# Designing a minibinder against a Pseudoalteromonas DUF4844 protein

A glutamate flanked by aspartates on one face of a helix marks this site on the DUF4844 domain-containing protein from Pseudoalteromonas. Nearby lie a serine-rich loop and the end of the chain. The binder is a helical miniprotein of 94 residues. All structures and binding effects described here, however plausible, are computed and have not been measured.

Target sequence: MYDPLEDIIDQKLDVSDETVRSLISLSKGDLFSDLPGEIPGEKEMLIEHFQTVIDAIIQGIVANPSKLWVFTIIQTALIEIDGEDTETKEHFGDHIEMIMDVLSIESSDGLLGHYL

Starting binder sequence: SSAGTRLMNFLERASKIAASTDDPGKVFRLTKIKLRDEFGLGSKTAKAIMKNYRKLAKEAKKKGRLITREQLLEILKGHDDEKLKKILKELEEQ

Modelled complex:
């Protein structure tokens, strides 16, 4: 049984007050605004999964400034959207990459590629 | 081999897989993700590259042809991404 978290190369993250403020700003943004909105409830479902992830990261990142810890949280949402179509996965992946950008994480070490 | 050679070989291989699979959307999604994960390209840059790459791959499949290295080089140029600029400089030196 393969768990892609096993391939994550852990990294201590440089978490500043600005980092946390940027995560909060992202969480309050117009999430998934680029979705066409033709499938009822799709945008709301993606927002819910993303909000769960980013809220958990905001609450815990100062105490857990670890790439592995962050991806442990992200993985839970990736499992939840595993059955979605290609466009849904692409938009969700784009938003997860915004979290990675705020945290200065360059690579998901294959985790995103495994689920998305 | 160099990062530039690996990138070119990766994109060529991905286009062949996309042409032969029943789920080319998954191949393109993985390709975009790997531009960041394996080659260090910024998300905005990878997204812009993929827009043009999808067009090339669809056109090549429609015509029964392969994407050429010249076409790949053309879609990789002109992005404001320091990692990609470095990769392209390596390709010039080969």
């Amino acid at each position: 049984m393969y768990d892609p978290l096993e391939d994550i190369i852990d990294q201590k993250l440089d978490v500043s007050d600005e980092t946390v403020r940027s995560l909060i700003s992202l969480s309050k943004g117009d999430l998934f605004s680029d979705l066409p909105g033709e499938i009822p409830g799709e945008k709301e479902m993606l927002i819910e999964h993303f909000q769960t992830v980013i809220d958990a990261i905001i609450q815990g990142i100062v105490a857990n400034p670890s790439k592995l810890w962050v991806f442990t949280i992200i993985q839970t949402a990736l499992i939840e959207i595993d059955g979605e179509d290609t466009e849904t996965k692409e938009h969700f992946g784009d938003h997860i990459e915004m979290i990675m950008d705020v945290l200065s994480i360059e690579s998901s070490d294959g985790l995103l590629g495994h689920y998305l | 081999s160099s990062a530039g050679t690996r990138l070119m070989n990766f994109l060529e291989r991905a286009s062949k897989i996309a042409a032969s699979t029943d789920d080319p959307g998954k191949v393109f999604r993985l390709t975009k993700i790997k531009l960041r994960d394996e080659f260090g390209l910024g998300s905005k840059t990878a997204k812009a590259i993929m827009k043009n790459y999808r067009k090339l791959a669809k056109e090549a499949k429609k015509k029964g042809r392969l994407i050429t290295r010249e076409q790949l080089l053309e879609i990789l140029k002109g992005h404001d991404d320091e990692k990609l600029k470095k990769i392209l400089k390596e390709l010039e030196e080969q």

That glutamate is the target's E97, and its neighbors are D94 and D101. In the starting model, the binder's helix 2 runs across the site, presenting R29, L30, K32, I33, R36 and D37. Its helix 3 adds S43, K47 and R54, and its helix 5 adds K83. Every substitution is made in the binder, and each variant is compared with the parent sequence, meaning the best design so far.

## Helix 2 and the supporting scaffold

Weaker or stronger: the binder with K26E?

Prediction: Weaker. In the parent, K26 on helix 2 only grazes the target's T86, yet with glutamate here the model finds no reliable placement for the binder. So light a contact hardly explains this. One possibility is that a negative charge is unwelcome near such an acidic surface. K26 stays.

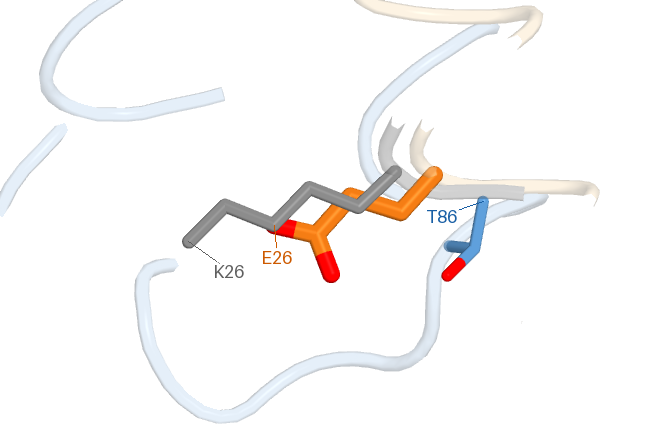
K26E beside the target's T86, with the old side chain in gray, the new one in orange and target residues in blue. Throughout, dashed lines are the polar contacts of just the one model drawn; some don't hold up in repeat predictions, and the text doesn't count them.

What consequence does L56A have for binding to the target?

Prediction: Essentially none. Neither leucine nor alanine at this helix 3 position keeps in contact with the target. Elsewhere, the binder's S43 moves its hydrogen bond from the target's E97 to D101, an apparently even exchange. The parent sequence is kept.

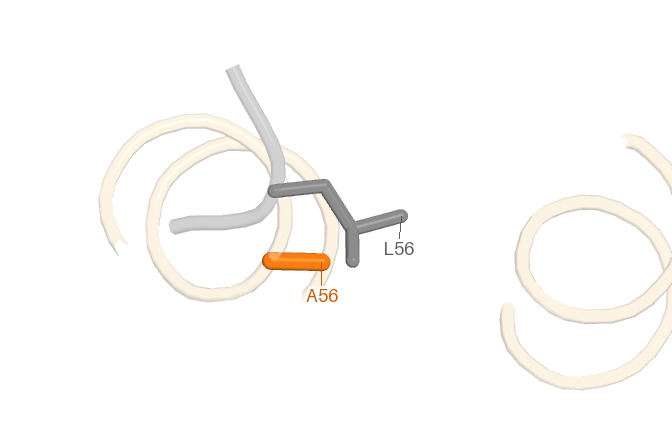
L56A, with no target residue near enough to be drawn.

Does the L30A variant weaken or strengthen the association with the target?

Prediction: Weakens it greatly. L30, on helix 2, rests against the target's G113, and the alanine variant has no dependable docked arrangement. Glycine has no side chain, so a partner must reach in to cover its backbone. Leucine can do so, while alanine is probably too short. L30 is retained.

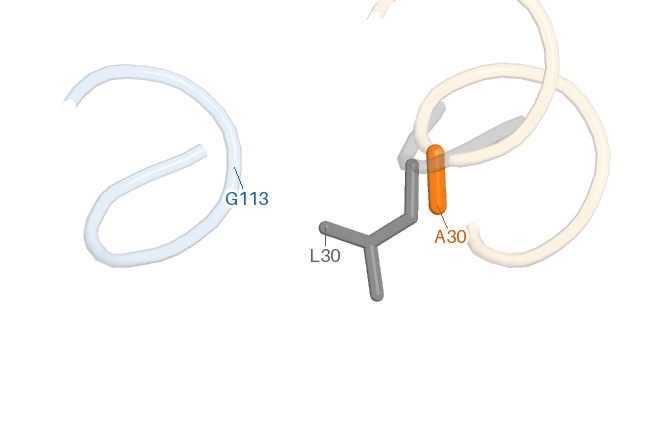
L30A and the target's G113.

Good or bad for binding: L41I?

Prediction: Good. Position 41 lies in the loop between the binder's helices 2 and 3, and neither residue makes lasting contact with the target. The contacts therefore do not explain the gain, though a branch closer to the backbone might steady the loop. L41I joins the parent sequence.

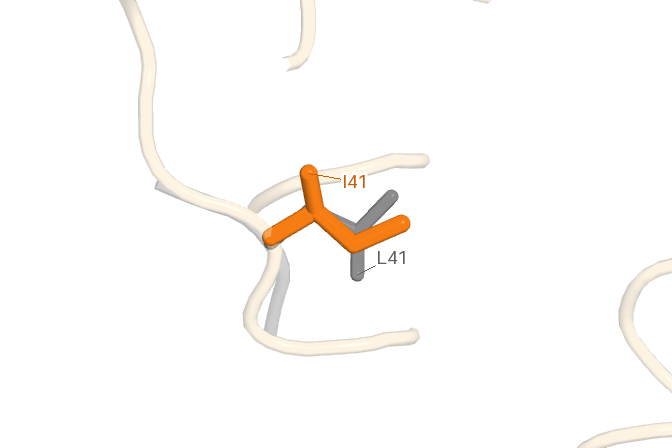
L41I, with no target residue within drawing range.

Is the binder weaker or stronger with I17E and I67L together?

Prediction: Stronger. Position 17 on helix 1 trades a hydrophobic side chain for an acid, and position 67, in a loop, trades one leucine isomer for another. Neither engages the target before or after, so the cause is unclear and neither substitution can be credited alone. Both are carried forward.

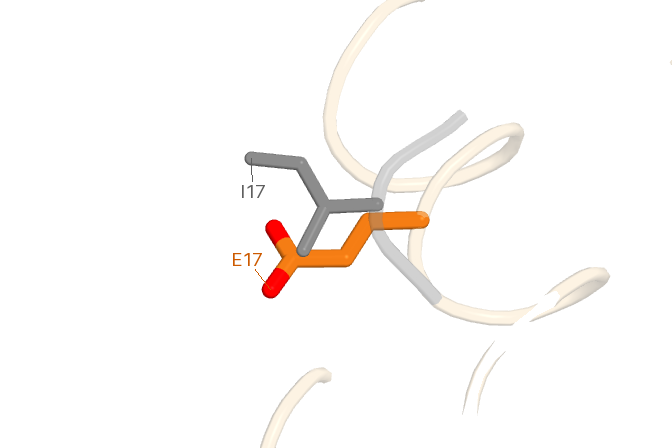
I17E, with no target residue close enough to show.

## The target's serine loop and acidic helix

What does D37Y do to binding?

Prediction: Binding becomes much weaker. D37, on helix 2, nestles against the target's S107 and S108. Its backbone hydrogen-bonds to S107, and it also bonds to the S108 side chain and the backbone of S108 and G110. With tyrosine, no convincing complex emerges. A small carboxylate is well suited to accepting hydrogen bonds from a loop, and a bulky ring probably cannot fit the same way. D37 stays.

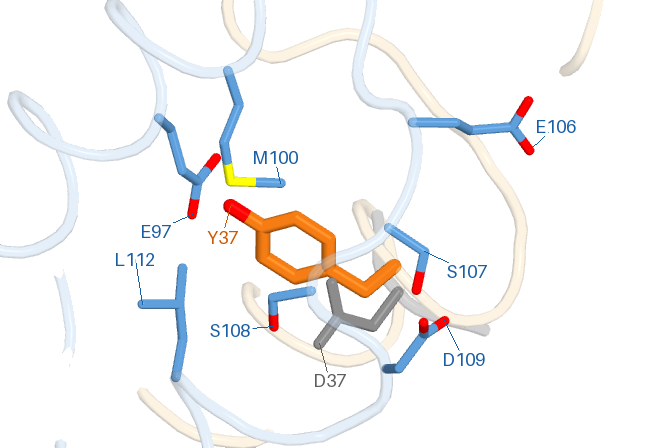
D37Y laid onto the parent's pose, near the target's E106, S107, S108, D109 and L112.

Does L72I weaken or strengthen the association?

Prediction: It does neither. This helix 4 position has no persistent target contact with either side chain, and the swap preserves size and hydrophobicity. The parent sequence is unchanged.

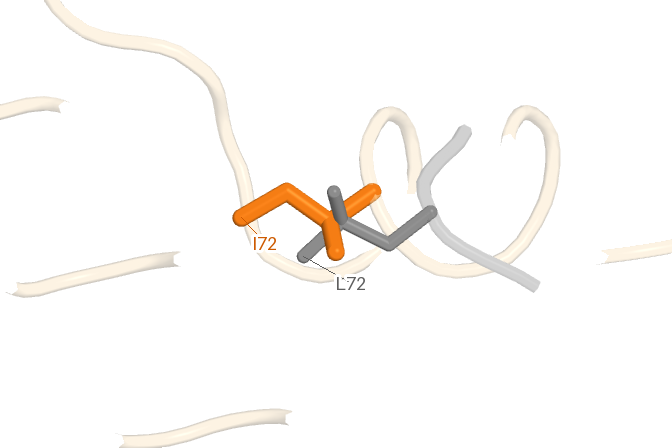
L72I, with no target residue near enough to appear.

Is K47E good or bad for binding?

Prediction: Bad. In the current parent, K47 on helix 3 forms salt bridges with the target's D34 and D94. Glutamate gives these up and sits close to the target's E90, so an attraction is replaced by a likely repulsion. The lysine is kept.

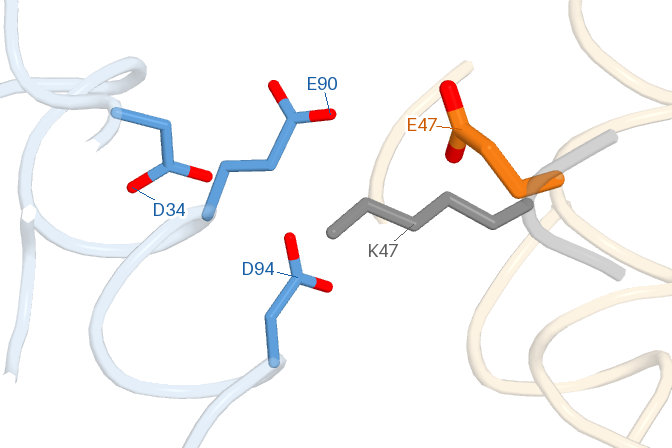
K47E with the target's D34, E90 and D94.

Weaker or stronger: the binder carrying D37Q?

Prediction: Much weaker. The parent's hydrogen bonds to the target's S107, S108 and G110 give way to a complex that cannot be modelled with confidence. Glutamine can form hydrogen bonds, but it is longer than aspartate and uncharged. Together with the tyrosine result, this suggests that the loop needs aspartate's short reach, its charge, or both. D37 remains.

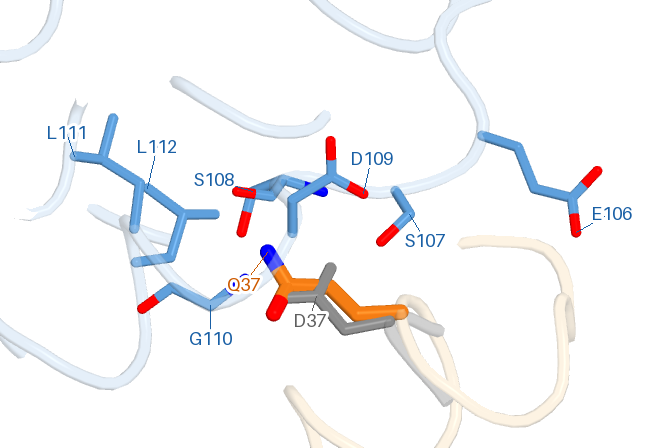
D37Q laid onto the parent's pose, beside the target's residues E106 through L112.

What consequence does K47L have for binding?

Prediction: Binding becomes weaker. Leucine loses the salt bridges to the target's D34 and D94 and finds no stable contact in their place. A new hydrogen bond from the binder's R29 to the backbone of the target's T86 does not make up for it. Since a neutral residue and an acid both fall short, the positive charge itself seems to matter. K47 is retained.

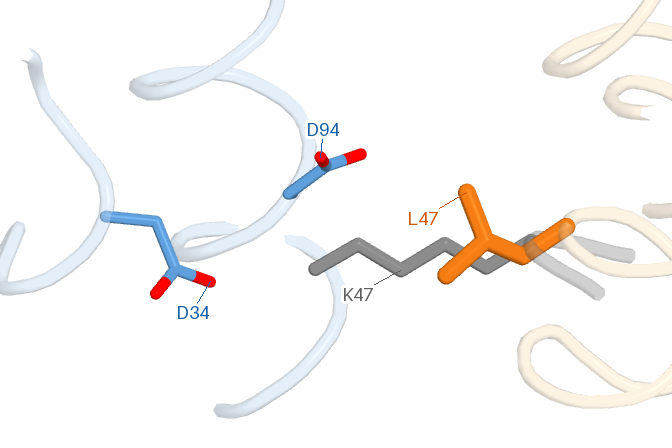
K47L with the target's D34 and D94.

Does the R29E variant weaken or strengthen the association?

Prediction: Weakens it sharply. R29, on helix 2, lies along the target's T86, K89, E90 and L116, hydrogen-bonding to T86 and the L116 backbone. Glutamate keeps only the contact with E90, now acid against acid. The binder's R36 also stops packing on the target's E97, its S43 loses the hydrogen bond to E97, and its K47 loses the bridge to D34. Arginine's reach and hydrogen bonds evidently outweigh its closeness to the target's positive K89, and R29 stays.

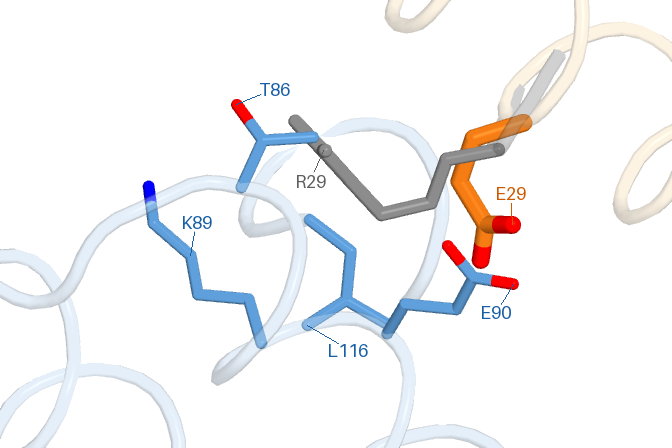
R29E among the target's T86, K89, E90 and L116.

Good or bad for binding: S43R?

Prediction: Very good. Serine at this helix 3 position touches and hydrogen-bonds to the target's E97. Arginine forms salt bridges with the target's D94 and D101 while lying across E97 and M98. The binder's K47 gives up its bridge to D34 but now packs against D94. A long, positive side chain appears to suit this row of acids, because it reaches carboxylates beyond serine's range and covers the surface between them. S43R enters the parent sequence.

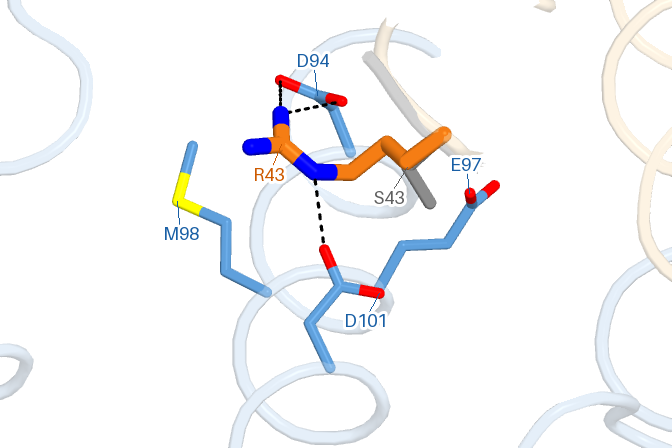
S43R with the target's D94, E97, M98 and D101.

## The center of the site and its rim

Is the binder weaker or stronger with R36Y?

Prediction: Weaker. R36, on helix 2, packs against the target's E97 and M100, forms salt bridges with E97 and D101, and hydrogen-bonds to the backbone of I105 and E106. Tyrosine hydrogen-bonds to E97 and touches E97 and L112, but the salt bridges and backbone bonds are gone. The binder's R43 also shifts from the target's D94 and M98 toward M100 and D101. A neutral ring seems only a partial replacement, and R36 is kept.

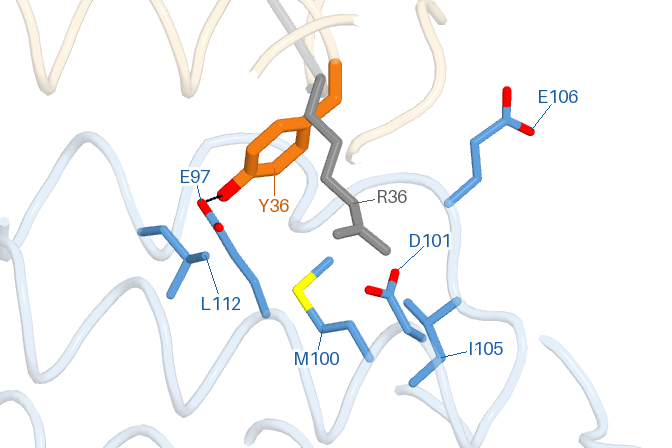
R36Y with the target's E97, M100, D101, I105, E106 and L112.

What consequence do R29F and R36H together have for binding?

Prediction: Binding becomes far weaker, and the model settles on no trustworthy pose. In the parent, R29 reaches the target's T86 and L116, while R36 links the target's E97 and D101 to the neighboring loop. Both rings are shorter than arginine and largely uncharged, so they probably cannot reproduce these bonds. The loss cannot be apportioned between the substitutions, and neither is adopted.

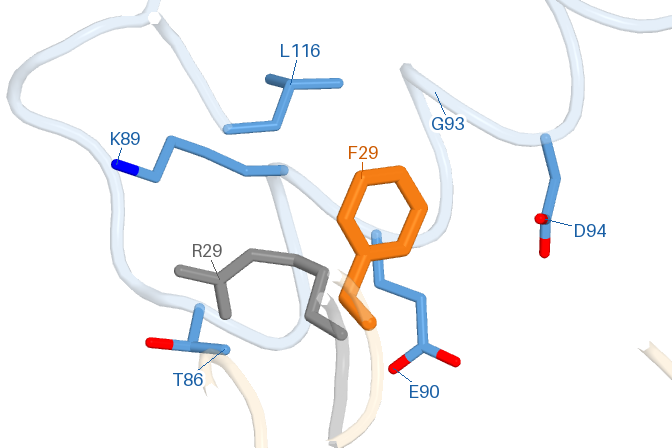
R29F near the target's T86, K89, E90, D94 and L116.

Does Y53F weaken or strengthen the association?

Prediction: Neither. The substitution removes a hydroxyl from a helix 3 residue that has no regular contact with the target in either form. The parent sequence stands.

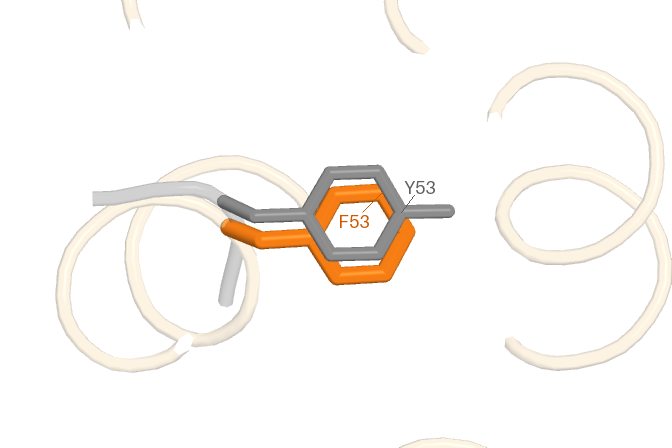
Y53F, with no target residue close enough to be drawn.

Is K83A good or bad for binding?

Prediction: Neither good nor bad. K83, on helix 5, forms a salt bridge with the target's E106, and alanine leaves no contact there. The bridge seems to add little, perhaps because water competes well for charges at the edge of an interface. The parent keeps K83.

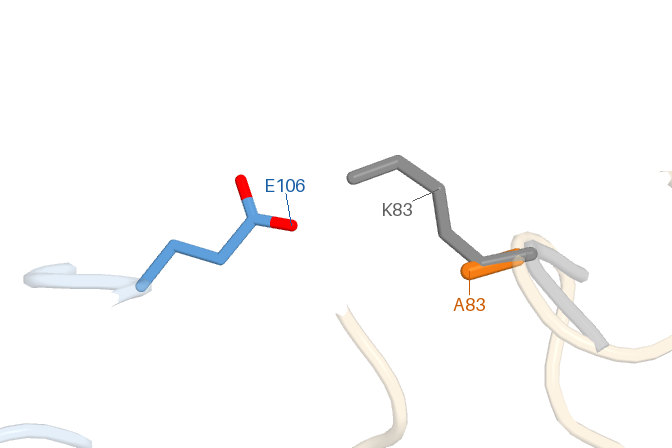
K83A and the target's E106.

Weaker or stronger: the binder with R54K?

Prediction: About the same. Lysine at this helix 3 position preserves arginine's salt bridge with the target's E90, so either positive side chain appears to serve. The parent keeps R54.

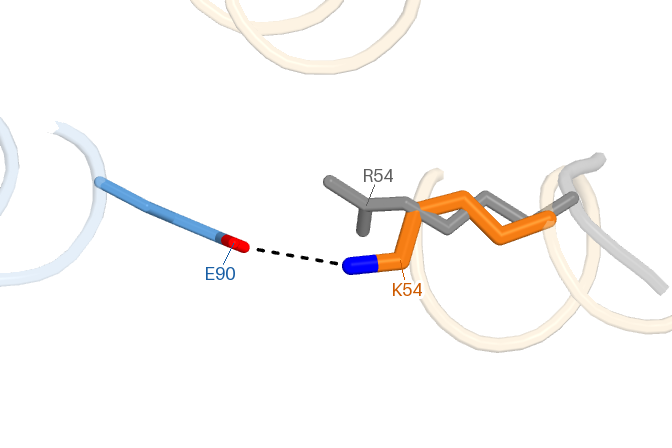
R54K and the target's E90.

What happens to binding when L30I is combined with R36Y?

Prediction: It becomes much weaker. Isoleucine loses leucine's contact with the target's G113, and tyrosine holds only E97 out of arginine's former partners. The binder's D37 no longer packs on the target's S107, and its R43 loses the bridge to D94, despite new hydrogen bonds from its D23 and R29 to the target's T86. R36Y alone costs less, which suggests that L30I adds to the loss. As with alanine, position 30 seems to miss leucine's shape and reach. Neither substitution is kept.

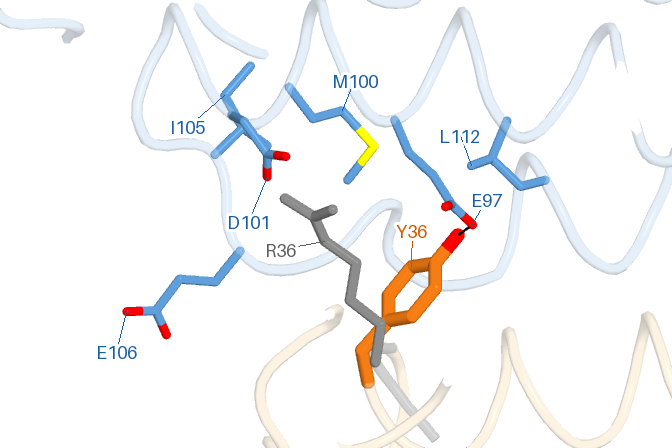
R36Y in the double variant, with the target's E97, M100, D101, I105, E106 and L112.

Does the R36K variant weaken or strengthen the association?

Prediction: Weakens it greatly. Lysine keeps the charge but merely rests on the target's E97, without the salt bridges or the backbone bonds to I105 and E106. The binder's I33, D37 and K83 also lose contacts with the target's G113, G110 and E106, respectively. Charge alone is apparently insufficient: arginine's flat guanidinium group can donate hydrogen bonds to several partners at once. The contacts do not fully explain why tyrosine fares better than lysine. R36 stays.

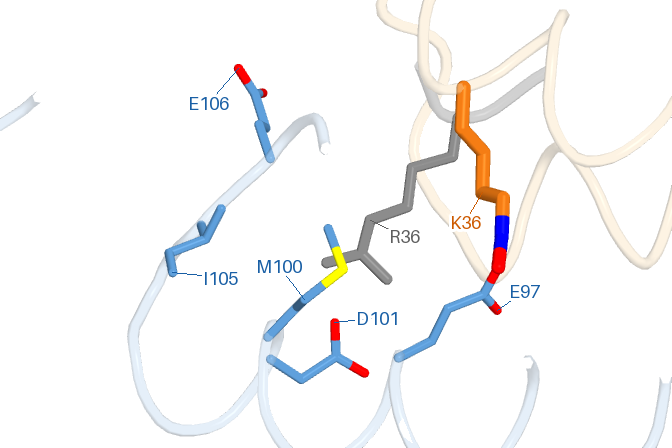
R36K with the target's E97, M100, D101, I105 and E106.

## What the target wants from a binder

The best design carries I17E, L41I, S43R and I67L. It is predicted to bind far better than the starting binder, with a confidently modelled interface.

Final binder sequence: SSAGTRLMNFLERASKEAASTDDPGKVFRLTKIKLRDEFGIGRKTAKAIMKNYRKLAKEAKKKGRLLTREQLLEILKGHDDEKLKKILKELEEQ

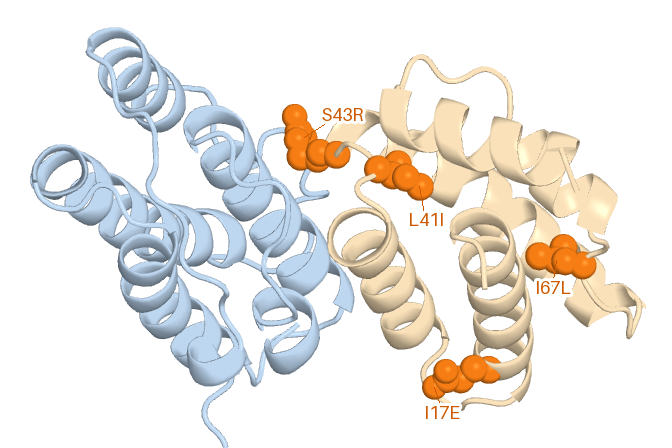
The whole final complex, with the target in pale blue, the binder in pale orange and the side chains that differ from the start as orange spheres.

The predictions favor long, positive side chains facing the target's D94, E97 and D101: arginine at binder positions 36 and 43, and lysine at 47. They also favor arginine at 29, reaching the target's T86 and L116, leucine at 30 over the target's G113, and aspartate at 37 against the serine loop. The binder's K32 pairs with the target's D94 and E97, and its I33 covers L112, G113 and L116, but neither has been varied.

There is more freedom at binder position 54, which accepts lysine, and at 83, whose salt bridge appears dispensable. Positions away from the target can also help, for reasons the contacts do not reveal.

The changes to avoid, by these predictions, are acids at binder positions 26, 29 and 47, loss of the charge at 47, alanine or isoleucine at 30, larger neutral residues at 37, and replacing the arginine at 36, even with lysine.